Point mutations in a nanobody designed against ketosteroid isomerase

The target was ketosteroid isomerase: MTTPLQTLSSYNDALAAGDMDAFVALLAPEIVWHQPGSHPLSGDHTGPGAVLDLLGGFMTASAGTFQVRPTDAPRVNGDLVALPVEFSGAREGRADLAMAGTDLFRISGGLIREVWLFSADQDVENAFWA

The starting binder was a nanobody, numbered sequentially like the target: QVQLQESGGGLEQPGGSLRLSCATSGVTSGIYIIGWYRQAPGKQRELVATFGGFTRTDYADFVEGRFTISRDNAKNTVYLQMNGLRPEDTAVYYCHAGKGSIGSREYEEYWGQGTQVTVSS

Computed backbone of the complex, before any changes:
Amino acid sequence: MTTPLQTLSSYNDALAAGDMDAFVALLAPEIVWHQPGSHPLSGDHTGPGAVLDLLGGFMTASAGTFQVRPTDAPRVNGDLVALPVEFSGAREGRADLAMAGTDLFRISGGLIREVWLFSADQDVENAFWA
Amino acid sequence: QVQLQESGGGLEQPGGSLRLSCATSGVTSGIYIIGWYRQAPGKQRELVATFGGFTRTDYADFVEGRFTISRDNAKNTVYLQMNGLRPEDTAVYYCHAGKGSIGSREYEEYWGQGTQVTVSS
Repeated sequence: MTTPLQTLSSYNDALAAGDMDAFVALLAPEIVWHQPGSHPLSGDHTGPGAVLDLLGGFMTASAGTFQVRPTDAPRVNGDLVALPVEFSGAREGRADLAMAGTDLFRISGGLIREVWLFSADQDVENAFWA
Repeated sequence: QVQLQESGGGLEQPGGSLRLSCATSGVTSGIYIIGWYRQAPGKQRELVATFGGFTRTDYADFVEGRFTISRDNAKNTVYLQMNGLRPEDTAVYYCHAGKGSIGSREYEEYWGQGTQVTVSS
């Protein structure tokens, strides 16, 4: 029986290793990924392919410098797991991004079914990704 | 170790077409960005087209719908179909790959040696 925390641990390990096959295997087929704000990549991304395209968009826009890392232990409430993060990146002609955020996961049956991202300063993030 | 080999460049007339190929080897999971850059004499290298993620493609504005990036995973090859060629498209075209992970600071860039595209004026 896989707990939400075990699933999140596997998710973080896959991202740290760049193991995108392992990463995709943790996503429910019906996953919805809610990207906040009003920049070109904002909105709802449905299905594992759309999630990969979202991440690819951030990597392309940042010339490969986009990163997300946990900054504290996750907090659990049933199937919901809140993970404090810092996300960062650089774009030519813009100030570097390094911003605190929270990623909220809904995890059941060993799969991530829904994700909401929260950014400490949405206006700055919108401008960075515009 | 990732290695990239371009081919398919050459001389063409305005309005003509070329298809560039980038054979990849040593590529494993972890490639997020793969695509094409170009560099004209005396100019900075500039992005032409990329794949990122699953189906996402991005094109520089100057492409104006004339070029199409595609890939054949069975052959480990990425293509740039160039139509409607113009004299200003004259440049060395480079295949580029970015390998790394979003969850760590490891990111590696790989470049091919380039293939010359010349469009007569």

All structures and changes in binding described here came from computation, not from measurement.

The first design carried Y107→P in binder CDR3, where the tyrosine had rested against target M59 and G64. The mutation was predicted to compromise affinity severely relative to the starting design, which remained the reference. The mutant could not be placed reliably on the target. Loss of the aromatic ring, a backbone constrained by proline, or both may have been responsible.

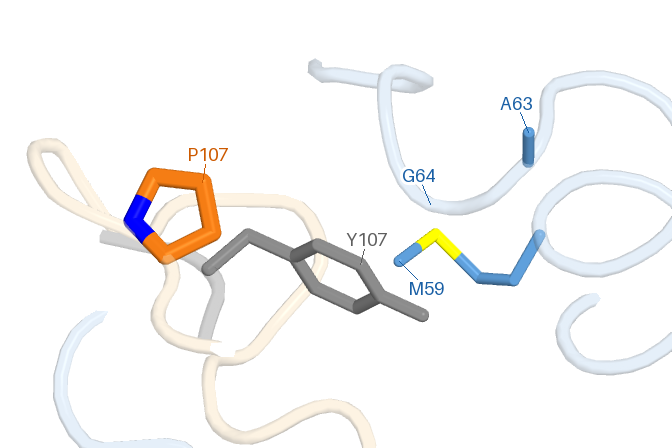
Binder Y107→P near target M59, A63 and G64, with the old side chain in gray, the new one in orange and target residues in blue. The close-ups each come from a single predicted structure, whose polar contacts are dashed; the description keeps to bonds found in a majority of the models.

S101→T changed a CDR3 serine that hydrogen-bonded to the backbone of target L15 and A16 and lay against A16. Predicted binding went down sharply, and the serine was kept. No dependable binding mode emerged, but the added methyl group may have been hard to accommodate so close to the target backbone.

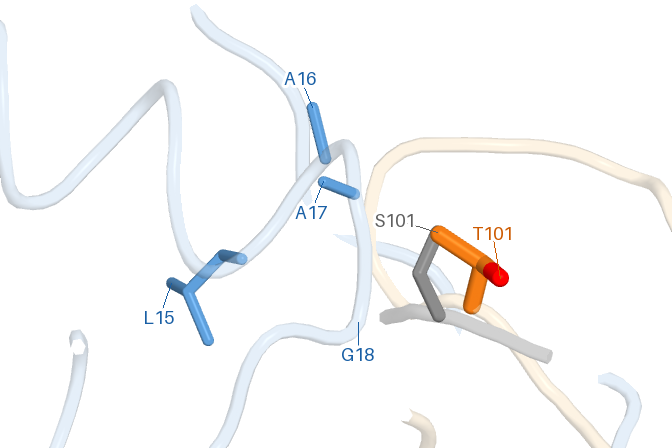
Binder S101→T beside target L15, A16, A17 and G18.

In CDR2, R56→Q replaced an arginine that lay along target D53 and G57 and hydrogen-bonded to D53 through its backbone. The mutation made the nanobody bind far worse in the model and was dropped. The arrangement of the complex was uncertain. A long, positive side chain plausibly suited the acidic D53 better than a shorter, neutral one, although no salt bridge had been modelled there.

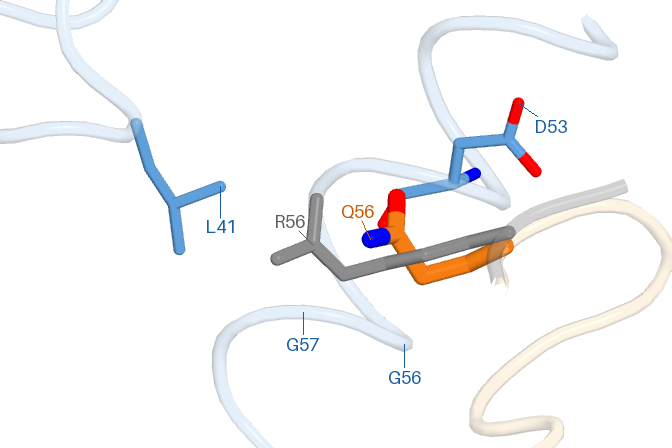
Binder R56→Q with target L41, D53, G56 and G57.

Y32→W enlarged a CDR1 aromatic residue that touched target M20 and M59. Computed binding was better than that of the reference, and this design took its place. The tryptophan retained both methionines and also reached target L52, L55 and G56, while binder D58 lost contact with target T60. The larger ring probably covered this mostly nonpolar surface more completely.

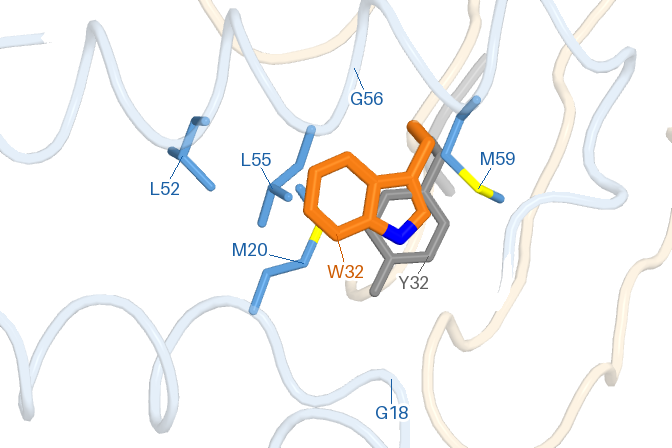
Binder Y32→W among target G18, M20, L52, L55, G56 and M59.

On the W32 background, Y107→H altered a tyrosine that now contacted target M59, A63 and G64. The prediction suggested a less potent binder, so the reference stood. Histidine kept only the G64 contact, and binder W32 exchanged target M20, L52 and L55 for A63 and G64. Together with the proline result, this implied that the tyrosine ring both covered M59 and helped keep W32 seated.

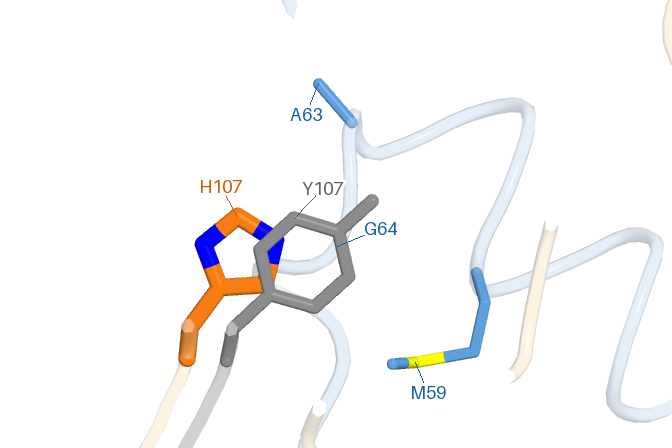
Binder Y107→H next to target M59, A63 and G64.

S101→P removed a serine that, in the current reference, touched target A16 and hydrogen-bonded to its backbone. The mutation was predicted to weaken affinity greatly and was not retained. Its contacts could not be assigned with confidence. Proline has neither a hydroxyl nor a backbone NH, so it may have sacrificed the hydrogen bond while also distorting the loop.

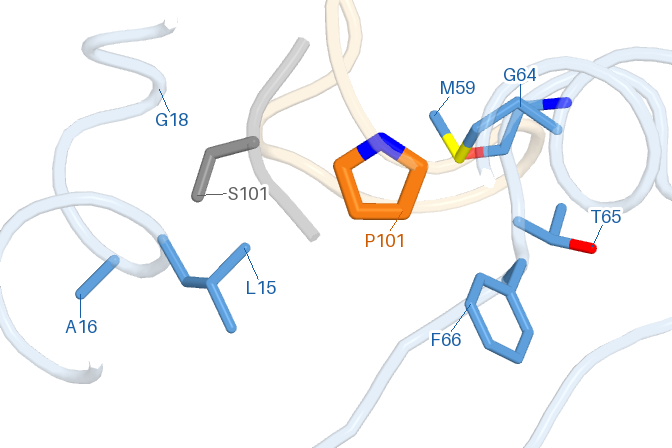
Binder S101→P, overlaid on the reference pose, with target L15, A16, G18, M59 and F66.

F54→S shortened a CDR2 residue that leaned on target G49 and L52 and hydrogen-bonded through its backbone to D53. Modelled binding went down, leaving the reference unchanged. Serine preserved the backbone bond and the L52 contact but no longer reached G49, and binder W32 lost target L52 and G56. The small polar side chain probably buried less of this helix.

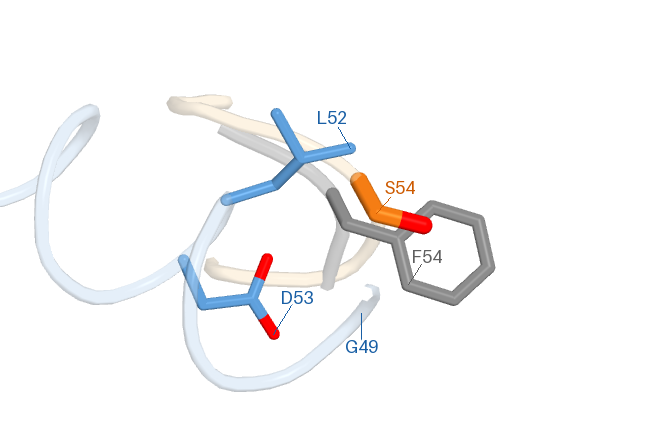
Binder F54→S alongside target G49, L52 and D53.

F54→G removed the same phenylalanine side chain from target G49 and L52 altogether. This made the nanobody bind far worse by prediction, and the design was set aside. No trustworthy complex was obtained. The decline from phenylalanine through serine to glycine suggested that the position needed a substantial side chain, although extra backbone flexibility may also have contributed.

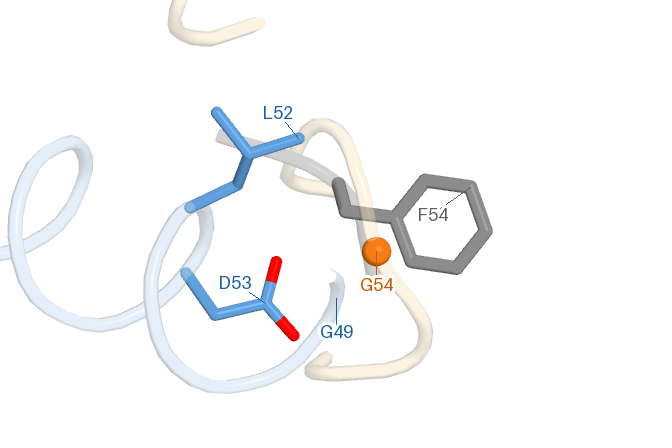
Binder F54→G alongside target G49, L52 and D53.

G52→Y put an aromatic ring on a CDR2 glycine that only grazed target D53, G56 and T60. Predicted binding was much poorer than that of the reference, and glycine stayed. The model did not settle on a clear placement. There was probably too little room for tyrosine between the loop and the target helix.

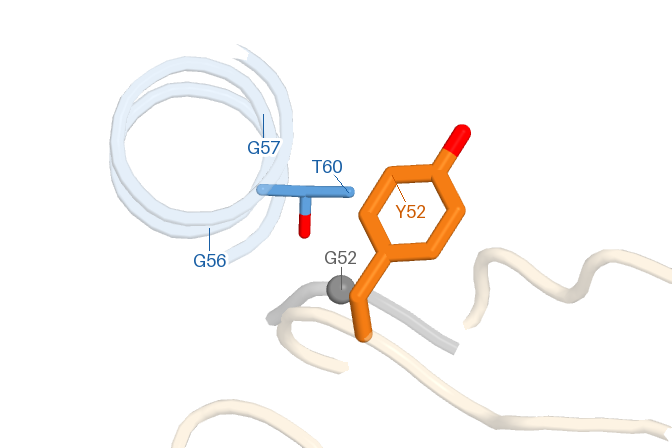
Binder G52→Y near target G56, G57 and T60.

In CDR3, I102→P replaced an isoleucine that contacted target L55, M59, F66, Q67 and V68 and shared a backbone hydrogen bond with V68. The calculation indicated a more potent binder, which became the reference with both W32 and P102. Proline kept the hydrogen bond and the packing against L55, M59 and F66. Binder W32 traded target G56 and M59 for L15 and a hydrogen bond to the G18 backbone. Binder D58 regained target T60, while binder S101 lost its bond to target A16. Since proline itself touched less of the target, the benefit may have come from a stiffer loop or from these neighboring adjustments.

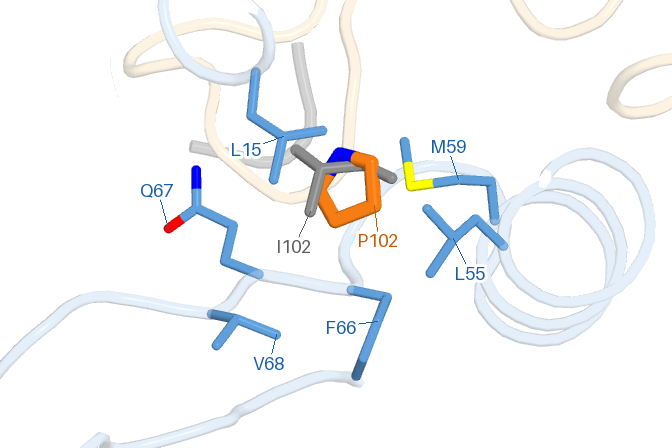
Binder I102→P among target L15, L55, M59, F66, Q67 and V68.

F54→R placed a positive charge where phenylalanine still met target G49 and L52. The mutation boosted predicted affinity and joined W32 and P102 in the reference. Arginine formed a salt bridge with target D21 while keeping the L52 contact and the backbone bond to D53. Target T60 gained a contact from binder T50, and its packing with binder D58 gave way to a hydrogen bond. Unlike serine or glycine, arginine apparently had the length both to cover L52 and to reach a nearby carboxylate.

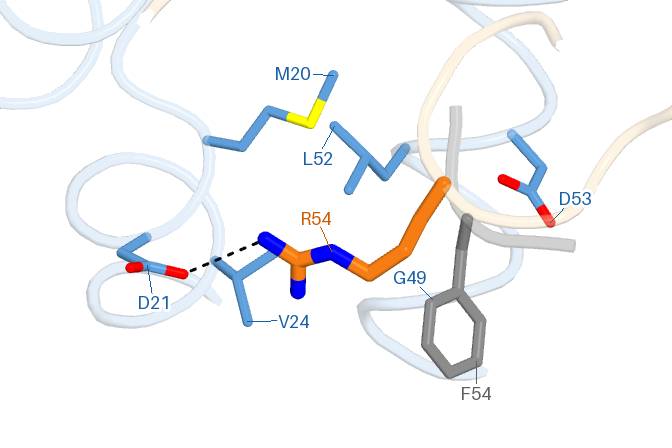
Binder F54→R with target M20, D21, V24, G49, L52 and D53.

G53→N added a side chain to a CDR2 glycine in marginal contact with target M20, L52, D53 and G56. Computed binding fell steeply, and the mutation was discarded. The mutant's position on the target was unresolved. Asparagine may have crowded the helix or disturbed a turn that depended on glycine.

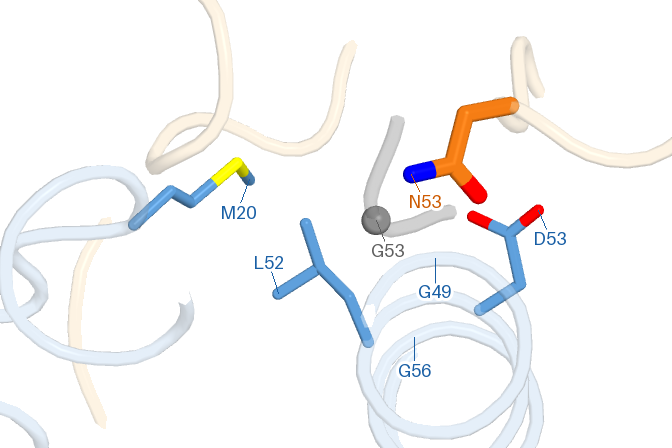
Binder G53→N, overlaid on the reference pose, with target M20, G49, L52, D53 and G56.

R105→L exchanged a CDR3 arginine that only brushed target Q67. In the model, it made the nanobody bind much worse, so arginine was retained. Leucine lay against Q67, and the backbone of binder S101 gained a hydrogen bond to that same residue. However, binder W32 lost target L15 and G18, including its hydrogen bond. The contacts at position 105 did not explain the large penalty, which may have arisen indirectly through W32.

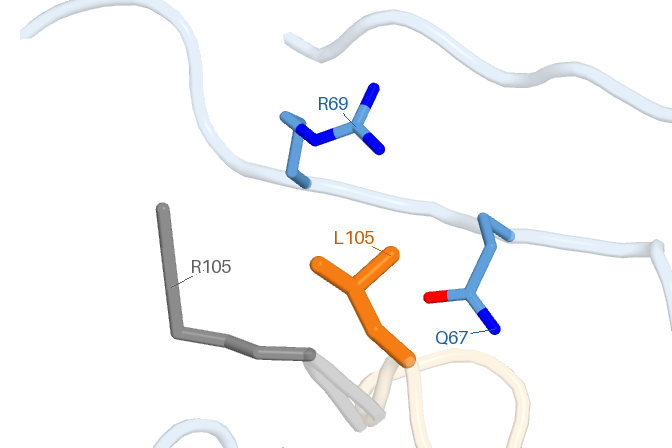
Binder R105→L beside target Q67 and R69.

S101→Q lengthened the serine, which in this reference hydrogen-bonded to the backbone of target L15. Binding was expected to be far worse than that of the reference, and the mutation was not adopted. Glutamine touched target A16, A17 and G18 without making that bond, and binder W32 lost its hold on L15 and G18. Binder G30, W32 and I33 gained interactions with target G18, M59 and A63, respectively, which apparently did not compensate. As with threonine and proline, the result pointed to a site suited to a small hydrogen-bond donor.

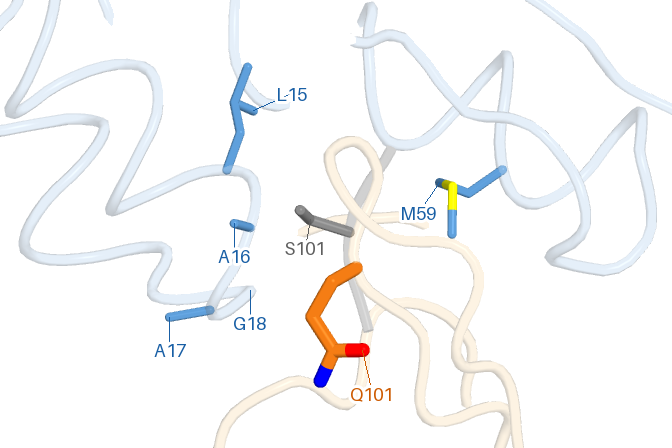
Binder S101→Q near target L15, A16, A17, G18 and M59.

G52→A added a methyl group to the glycine that skimmed target D53, G56 and T60. It was predicted to render the binder less potent, and the reference was kept. Alanine contacted G56, but binder I33 and D58 both lost their interactions with target T60. Given the larger penalty for tyrosine, even a small side chain probably hindered the close approach to the helix.

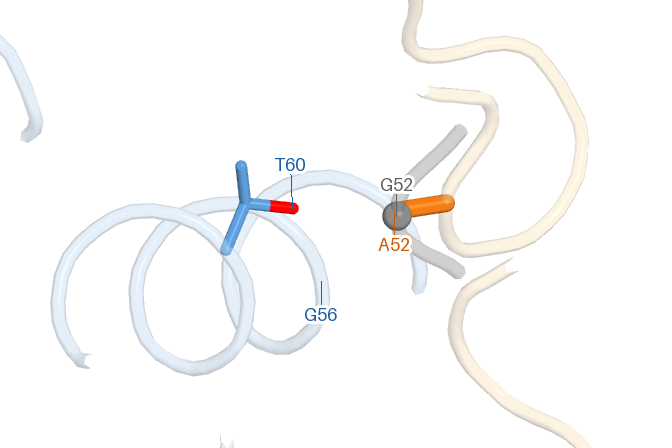
Binder G52→A next to target G56 and T60.

The best design combined Y32→W, F54→R and I102→P. Its interface was modelled with confidence, and it was predicted to bind far better than the starting nanobody.

Its sequence was: QVQLQESGGGLEQPGGSLRLSCATSGVTSGIWIIGWYRQAPGKQRELVATFGGRTRTDYADFVEGRFTISRDNAKNTVYLQMNGLRPEDTAVYYCHAGKGSPGSREYEEYWGQGTQVTVSS

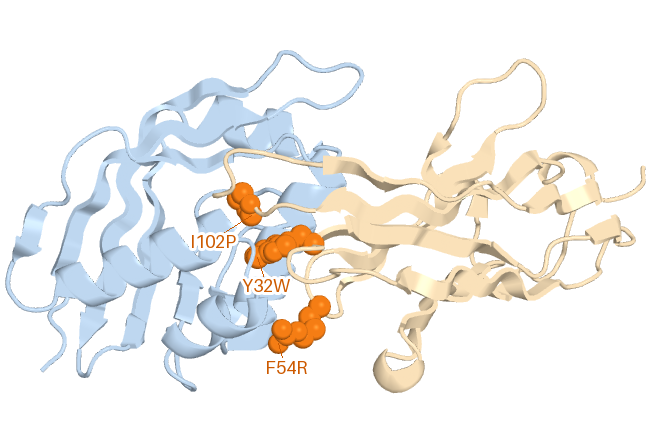
The whole final complex, with the target in pale blue, the binder in pale orange and the mutated side chains W32, R54 and P102 as orange spheres.

Overall, the predictions favored nonpolar coverage of the target's helical surface, supported by specific polar contacts. Binder position 32 was best served by a large aromatic, with tryptophan spanning target L15, M20, L52 and L55 and hydrogen-bonding to G18. Position 102 favored a compact, rigid proline against target L55, M59 and F66, and position 54 a long, positive side chain that reached target D21. The backbone of binder residues 54 to 56 gripped target D53. The predictions also favored keeping arginine at binder positions 56 and 105, serine at 101 and tyrosine at 107. They disfavored added bulk at binder G52, G53 or S101, small residues at 54, and proline at 101 or 107, despite its benefit at 102.